# Mutating a minibinder against a Weissella methyltransferase

The target is methylated-DNA--protein-cysteine methyltransferase from Weissella, possibly a single domain of it.

Target sequence: MEYFQVMQTPLGKLTLLSDGQALLGCWFENQKHFGGKYDLTEAEETNTLVLQKAQQWLTDYFAGKAPDVATIPLKLKVSPFQQQVLQALQQLPYGQTVTYKQICHLLTDDEQRAKNLSRAVGHAVGANPFMIFIPCHRVVGSNGSLTGYAGGLARKKALLNLEQATF

Starting minibinder sequence: SDSDYDKPPGLIDEEYIQPLKNLLADDEKKFREMGLSVLIQILAQLRKKGEKKLYNKLKKDIEEFLEVAEDEFPELAEKFRKEFIENQ

Predicted structure:
């Protein structure tokens, strides 16, 4: 059984999904890939403890406090490849940006393998089901361009500015 | 616009697929497995989008690879058979 809550934020509504023990996803309204693989019509609107903790974490985040994401259990029910990409994203420091090339090089130090993986990495970053909690907004193009964001470039810019990141 | 949400590339085409097919010939099993795994996911996306020509070509490429490699990747081979051979 999945449970959800909708939270108001300065950047619009976020839908938080849980299995009662861990967060399964976090999505902005009107974003690409909303709901991921889950059918949200099958979820109950119930404010479980993990959803309460996630909402408090987001409250602290939008207050500029850089809360520790390790306090929120995330359950990565994704492909093995996307799991590796999301785990690499989880290492990205608050307030800093990295390039897609740098993400690829977290997966392999071989230049040709990194190049061969680059488009698949880009897709996996864009399909991240844990907006904000897994910081795909911190990934930018090699020239510093924002390139894309499932929640829209306006939200990506706002998140980076909140974190005081240079980009 | 909707393109603002897509990470590059937003289109599934040969330029996206060919590098992953190159990984199927990698010297290390880990990268052959990564390539196979992502290609199987792309195949599902092509079916969902109705991209018949690219779907049929990629399906054939995966079948040919698995003719010689299925014992090396038994779980991915089983997933492929169940989803794309037995449930067509």
């Amino acid at each position: 059984m999945e449970y959800f809550q909708v939270m108001q934020t300065p950047l619009g509504k976020l839908t938080l999904l849980s299995d009662g023990q861990a967060l399964l996803g976090c999505w902005f309204e009107n974003q690409k890939h909303f709901g991921g693989k889950y059918d949200l019509t099958e979820a109950e609107e119930t404010n479980t403890l993990v959803l309460q903790k996630a909402q408090q974490w987001l409250t602290d985040y939008f207050a500029g406090k850089a809360p520790d994401v390790a306090t929120i259990p995330l359950k990565l029910k994704v492909s093995p490849f996307q799991q590796q990409v999301l785990q690499a994203l989880q290492q990205l420091p608050y307030g800093q940006t990295v390039t897609y090339k740098q993400i690829c090089h977290l997966l392999t130090d071989d230049e040709q393998r990194a190049k061969n993986l680059s488009r698949a990495v880009g897709h996996a970053v864009g399909a991240n089901p844990f907006m904000i909690f897994i910081p795909c907004h911190r990934v930018v193009g090699s020239n510093g361009s924002l390139t894309g964001y499932a929640g829209g470039l306006a939200r990506k810019k706002a998140l980076l500015n909140l974190e005081q990141a240079t980009f | 616009s909707d393109s603002d949400y897509d990470k590059p590339p937003g289109l599934i085409d040969e330029e996206y697929i060919q590098p992953l097919k190159n990984l199927l010939a990698d010297d290390e099993k880990k990268f052959r497995e990564m390539g196979l795994s992502v290609l199987i996911q792309i195949l599902a996306q092509l079916r969902k989008k109705g991209e018949k020509k690219l779907y049929n070509k990629l399906k054939k490429d995966i079948e040919e690879f698995l003719e010689v490699a299925e014992d090396e990747f038994p779980e991915l081979a089983e997933k492929f058979r169940k989803e794309f051979i037995e449930n067509q």

All structures and outcomes here are computational predictions, and none has been measured.

## P8Q

How would P8Q change the binder's engagement with the target? It is predicted to leave engagement about the same.

P8, in the binder's N-terminal loop, only grazes target R119. Glutamine is longer and has a polar amide, and it both hydrogen bonds to and packs against target T147. Binder F31 also picks up a contact with target L117. These additions bring no clear benefit, perhaps because an exposed hydrogen bond largely replaces one already made with water. The starting design remains the parent sequence, the best so far and the basis for the next variant.

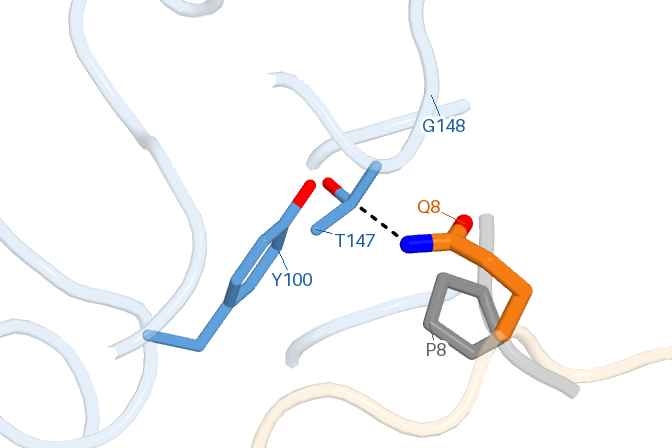
P8Q near target Y100, T147 and G148, with the old side chain in gray, the new one in orange and target residues in blue. In every panel, a dashed line is a polar contact in that particular model; the description keeps to bonds found in a majority of the models.

## F31D

How would binding shift if the binder took on F31D? The prediction is that it would weaken.

F31, in the binder's second helix, packs against target T108 and R113. With aspartate there, the binder has no reliably predicted placement on the target. A negative charge near an arginine may look attractive, but arginine also offers a hydrocarbon stem and a flat end for a ring to lie against. Losing that packing probably costs more than the charge can return. The parent sequence keeps F31.

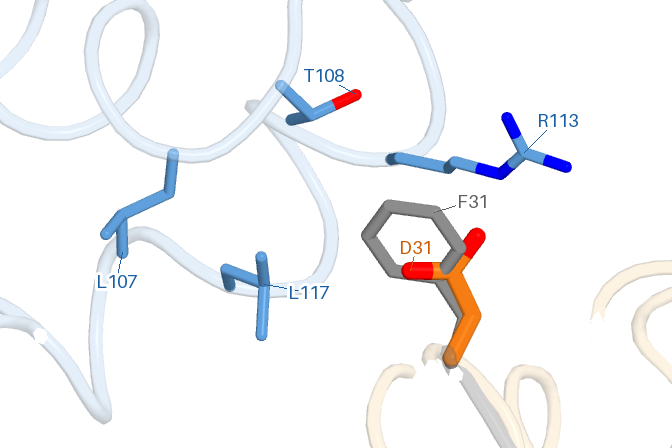
F31D overlaid on the parent's pose, beside target L107, T108, R113 and L117.

## F31V

Would you agree that the F31V variant binds better than the parent sequence? The models disagree: it is expected to bind worse.

Valine is nonpolar, like the phenylalanine that rests on target T108 and R113, yet this variant also has no convincing bound arrangement. Hydrophobic character alone seems insufficient. Valine is much shorter, and its branching close to the backbone suits a helix less well. The mutation is dropped.

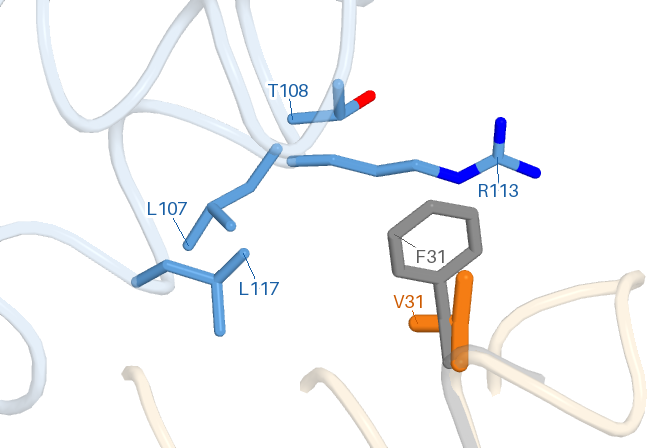
F31V overlaid on the parent's pose, beside target L107, T108, R113 and L117.

## Y5L

Does Y5L affect how the binder binds the target? It seems to: predicted binding weakens.

Y5 sits in the binder's N-terminal loop and has no consistent target contact in the parent sequence. Even so, swapping its aromatic ring for leucine leaves the position of the binder uncertain. The contacts do not explain this, which is a caution against assuming that an apparently idle residue is free to change. Y5 stays.

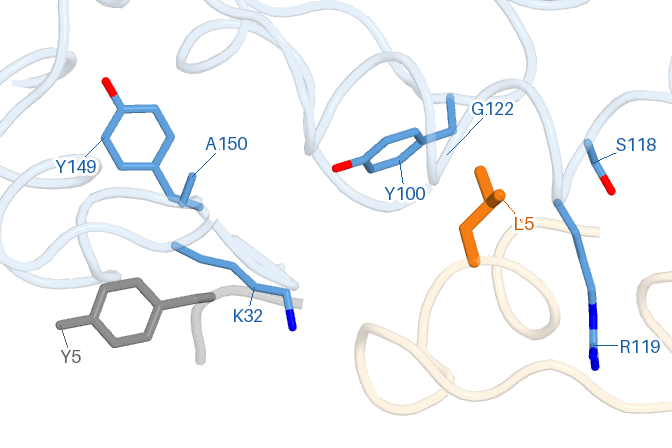
Y5L overlaid on the parent's pose, with target residues including Y100, S118, R119 and Y149.

## F31K

Does F31K make the binder bind better? No, it is predicted to bind worse.

Lysine has length but no ring to lay against target T108 and R113, and it would bring a positive charge close to that arginine. Again, no dependable complex emerges. Since acidic, basic and small nonpolar replacements all fare worse, the likeliest common cause is the loss of phenylalanine's broad surface. The parent sequence is unchanged.

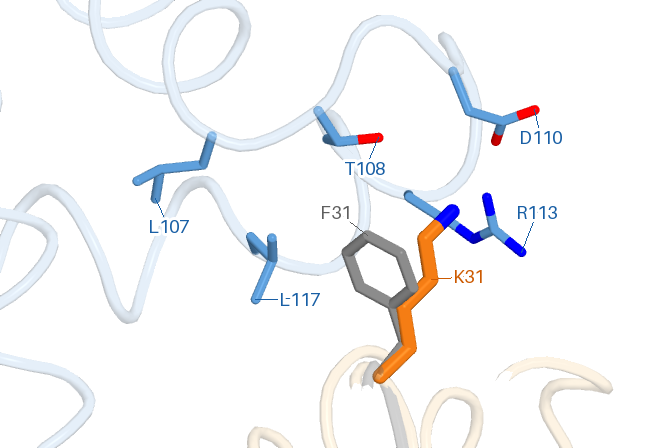
F31K overlaid on the parent's pose, beside target L107, T108, D110, R113 and L117.

## D26E

What would D26E do to engagement with the target? Computed engagement stays about level.

D26, in the loop between the binder's first two helices, forms a salt bridge with target R113. Glutamate carries the same charge on a side chain one carbon longer and keeps the bridge, so the two flexible partners can apparently absorb the extra length. Binder E15 loses its salt bridge to target R119, and binder E28 stops packing on target R113, with little net effect. D26 is retained.

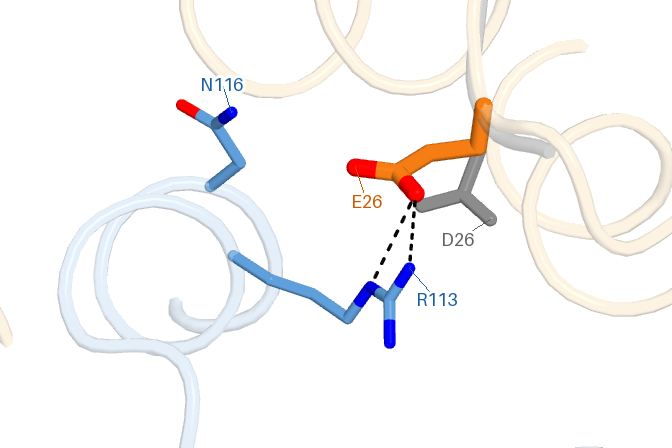
D26E with target R113 and N116, the parent binder overlaid on the variant's pose.

## L23A

If the binder took on L23A, which way would binding move? It would likely weaken, according to the prediction.

L23, in the binder's first helix, packs against target N116 and L117. Alanine cuts that side chain back to a methyl group, and the variant has no well-defined place on the target. Because alanine is very comfortable in helices, the missing nonpolar bulk is a more plausible cause than a disrupted helix. The parent sequence keeps L23.

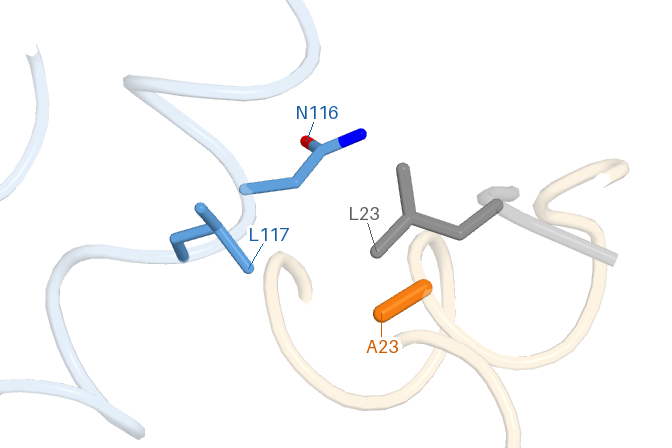
L23A beside target N116 and L117.

## S37E

Suppose someone claims that the S37E variant outdoes the parent sequence. Would you agree? The prediction does: the variant is expected to bind better.

S37, in the binder's second helix, makes no lasting contact with the target. Glutamate reaches farther, hydrogen bonding to target S79 and the backbone of target F81 while packing against P80 and F81. These target residues lie at the start of a helix, where backbone NH groups lack their usual partners and often welcome a carboxylate. That match probably accounts for the gain. The S37E variant becomes the parent sequence.

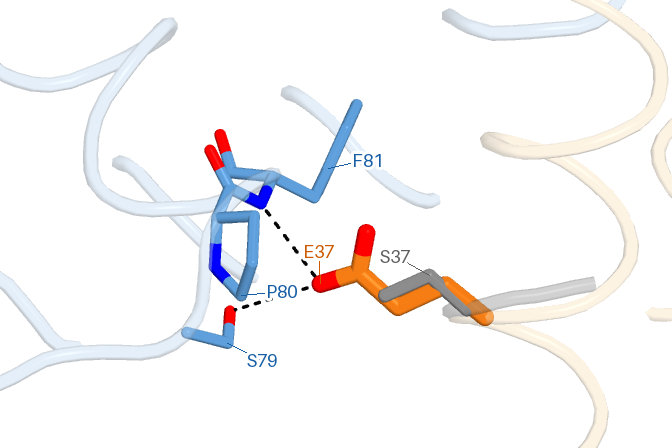
S37E beside target S79, P80 and F81.

## F31D with E37 in place

Does F31D affect binding in this new parent sequence? It appears to: modelled binding becomes far weaker.

Aspartate again removes the binder's ring from target T108 and R113, and again the complex cannot be predicted with confidence. E37 evidently does not make up for the loss, although it lies on the same binder helix. The parent sequence keeps both F31 and E37.

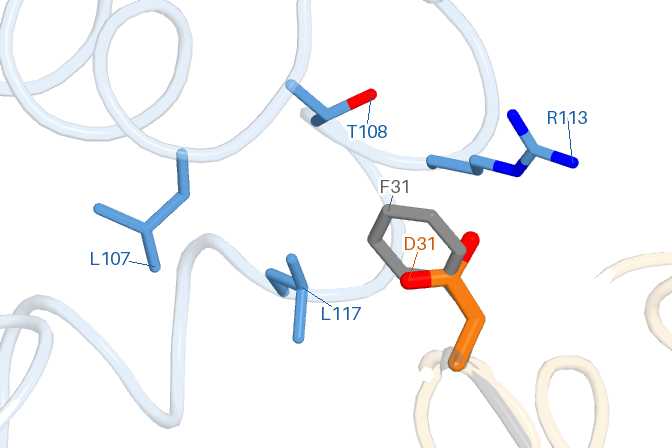
F31D overlaid on the pose of the E37 parent, beside target L107, T108, R113 and L117.

## Y5F

Is the binder any better with Y5F? No, predicted binding stays about the same.

In the current parent sequence, binder Y5 is well engaged. It packs against target Y100, K101, C104, A114, K115 and S118, and hydrogen bonds to target E111. Phenylalanine keeps all that packing but lacks the hydroxyl for the hydrogen bond. The salt bridge from binder E15 to target R119 also disappears.

The ring therefore seems to matter more than the hydroxyl. That fits the poorer result with leucine, although leucine was tried in an earlier parent. Y5 is kept.

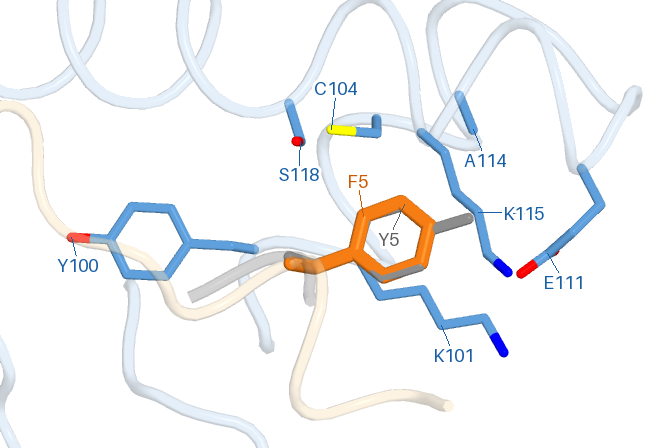
Y5F among target Y100, K101, C104, E111, A114, K115 and S118.

## M34Y

How would M34Y alter the binder's engagement with the target? It is predicted to strengthen it.

M34, in the binder's second helix, packs on target L117. Tyrosine instead packs against target F81, A120 and A124, and hydrogen bonds to the backbone of A124. A broad ring with a polar tip plausibly suits this patch, where small alanines leave room beside an aromatic residue.

The binder also shifts on the target. Binder D4 and Y16 gain backbone hydrogen bonds with target R119, and Y16 gains a hydrogen bond to target H123. In exchange, binder Y5 loses its bond to target E111, binder E15 its salt bridge to target R119, and binder Y16 its packing on target A120. Some of the benefit may come from this repositioning. M34Y joins S37E in the parent sequence.

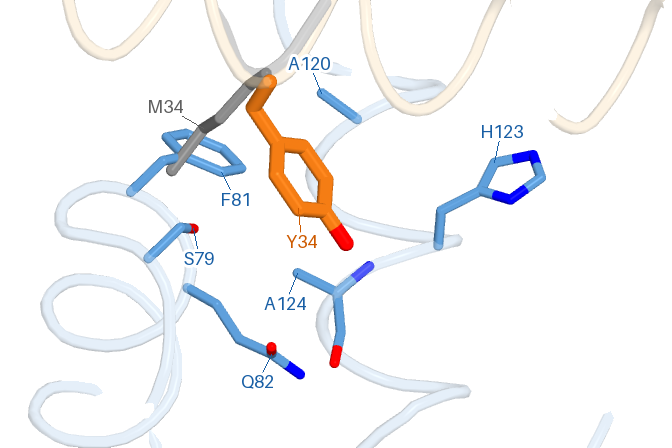
M34Y near target F81, A120, H123 and A124, the parent binder overlaid on the variant's pose.

## F31M

Where would F31M take binding? The models expect it to weaken.

Binder F31 now packs against target F81, R113 and L117. Methionine keeps the contacts with F81 and L117 but loses R113, and binder E28 packing on that arginine does not compensate. A long, flexible nonpolar chain seems able to do only part of the ring's job. Together with the other replacements here, this suggests a need for a large, flat side chain. F31 stays.

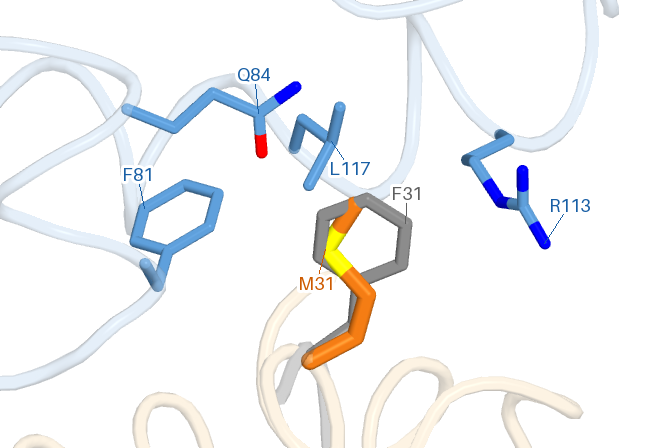
F31M beside target F81, Q84, R113 and L117.

## Y34L

Is it fair to call the Y34L variant a better binder than the parent sequence? No, it is computed to bind worse.

Leucine still packs on target F81 and A120, but loses tyrosine's packing and backbone hydrogen bond with target A124. Binder K30 also loses a hydrogen bond to target Q84, and binder F31 loses contact with target F81. New contacts from binder Y5 to target H105 and from binder V38 to target A120 do not offset this.

Both methionine and leucine fall short of tyrosine, suggesting that its ring, its hydroxyl or both are useful. These variants cannot separate the two. The parent sequence retains Y34.

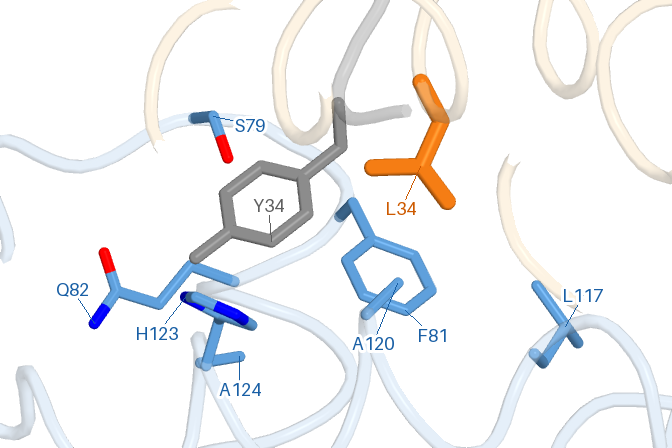
Y34L with target residues including F81, L117, A120, H123 and A124.

## P9R

Would P9R make a difference to binding? It seems so: predicted binding is far weaker.

P9, in the binder's N-terminal loop, has no persistent target contact. Arginine packs against target G122 and H123 and hydrogen bonds to the backbone of G122, so the contacts alone do not explain the decline. Proline may help hold the loop in a useful shape, or a positive charge may be unwelcome near target R119. The mutation is not carried forward.

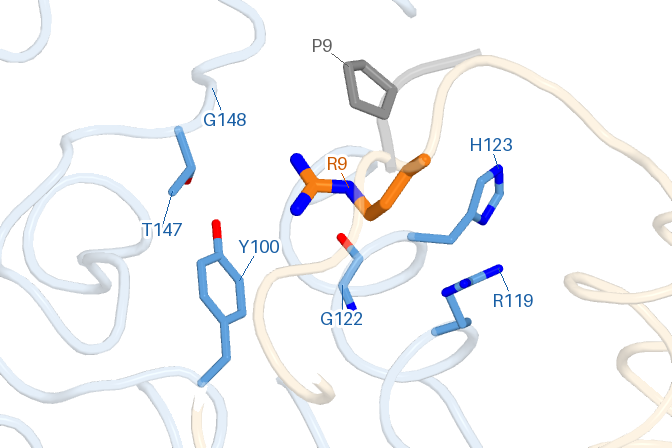
P9R near target R119, G122 and H123, the parent binder overlaid on the variant's pose.

## Q41E

Does Q41E help the binder bind the target? Yes, predicted binding goes up.

Q41, in the binder's second helix, only brushes target H123 in the parent sequence. Glutamate is nearly the same size but negatively charged, and it hydrogen bonds to that histidine. Binder Y34 now also packs on and hydrogen bonds to target H123, while binder Y16 gives up its bond there. Binder Y5 gains a hydrogen bond to target H105.

A carboxylate is a strong hydrogen bond acceptor, so a better partnership with the histidine is a reasonable explanation, though the surrounding changes may contribute. Q41E is kept.

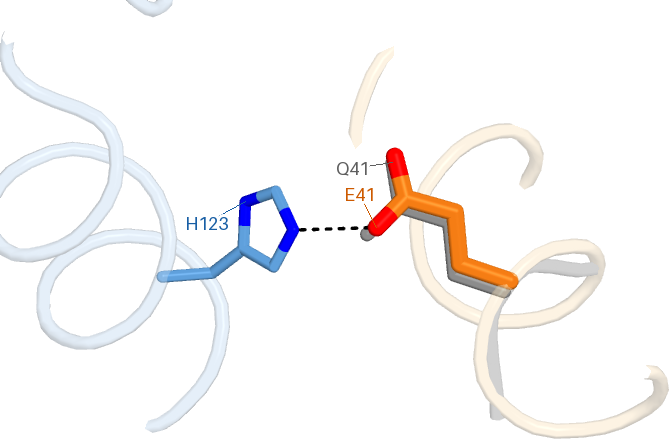
Q41E beside target H123.

## The resulting design

The best design combines M34Y, S37E and Q41E, all in the binder's second helix. It is predicted to bind far better than the starting design, with a confidently modelled interface.

Its sequence is: SDSDYDKPPGLIDEEYIQPLKNLLADDEKKFREYGLEVLIEILAQLRKKGEKKLYNKLKKDIEEFLEVAEDEFPELAEKFRKEFIENQ

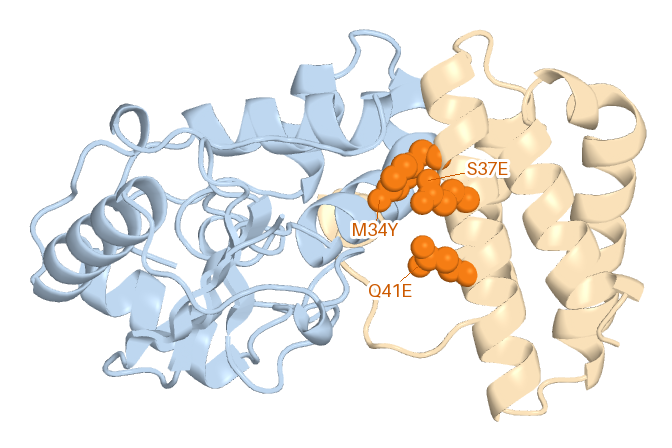
The whole final complex, with the target in pale blue, the binder in pale orange and the side chains that differ from the start as orange spheres.

## What this target wants from a binder

The predictions favor large side chains across the target surface formed by F81, R113, L117, A120 and A124. Binder position 31 does best with phenylalanine, against target F81, R113 and L117, and position 34 with tyrosine, against target F81, A120, H123 and A124. Position 23 needs more nonpolar bulk than alanine offers, with leucine covering target N116 and L117. In the binder's loop, either tyrosine or phenylalanine at position 5 fits the patch around target Y100, K101, C104, A114 and K115.

Around this packing, the models favor well-placed acidic residues: glutamate at binder position 41 for target H123, and aspartate or glutamate at position 26 for target R113. Glutamate at binder position 37 helps when introduced near target S79 and F81, although it is not among the final interface contacts, so its continuing role is uncertain.

The predictions argue against giving up the rings at binder positions 5, 31 and 34, shrinking L23, or replacing P9 with arginine. They also caution against choosing a mutation just because it adds a contact, since a new hydrogen bond can accompany better, unchanged or far worse predicted binding.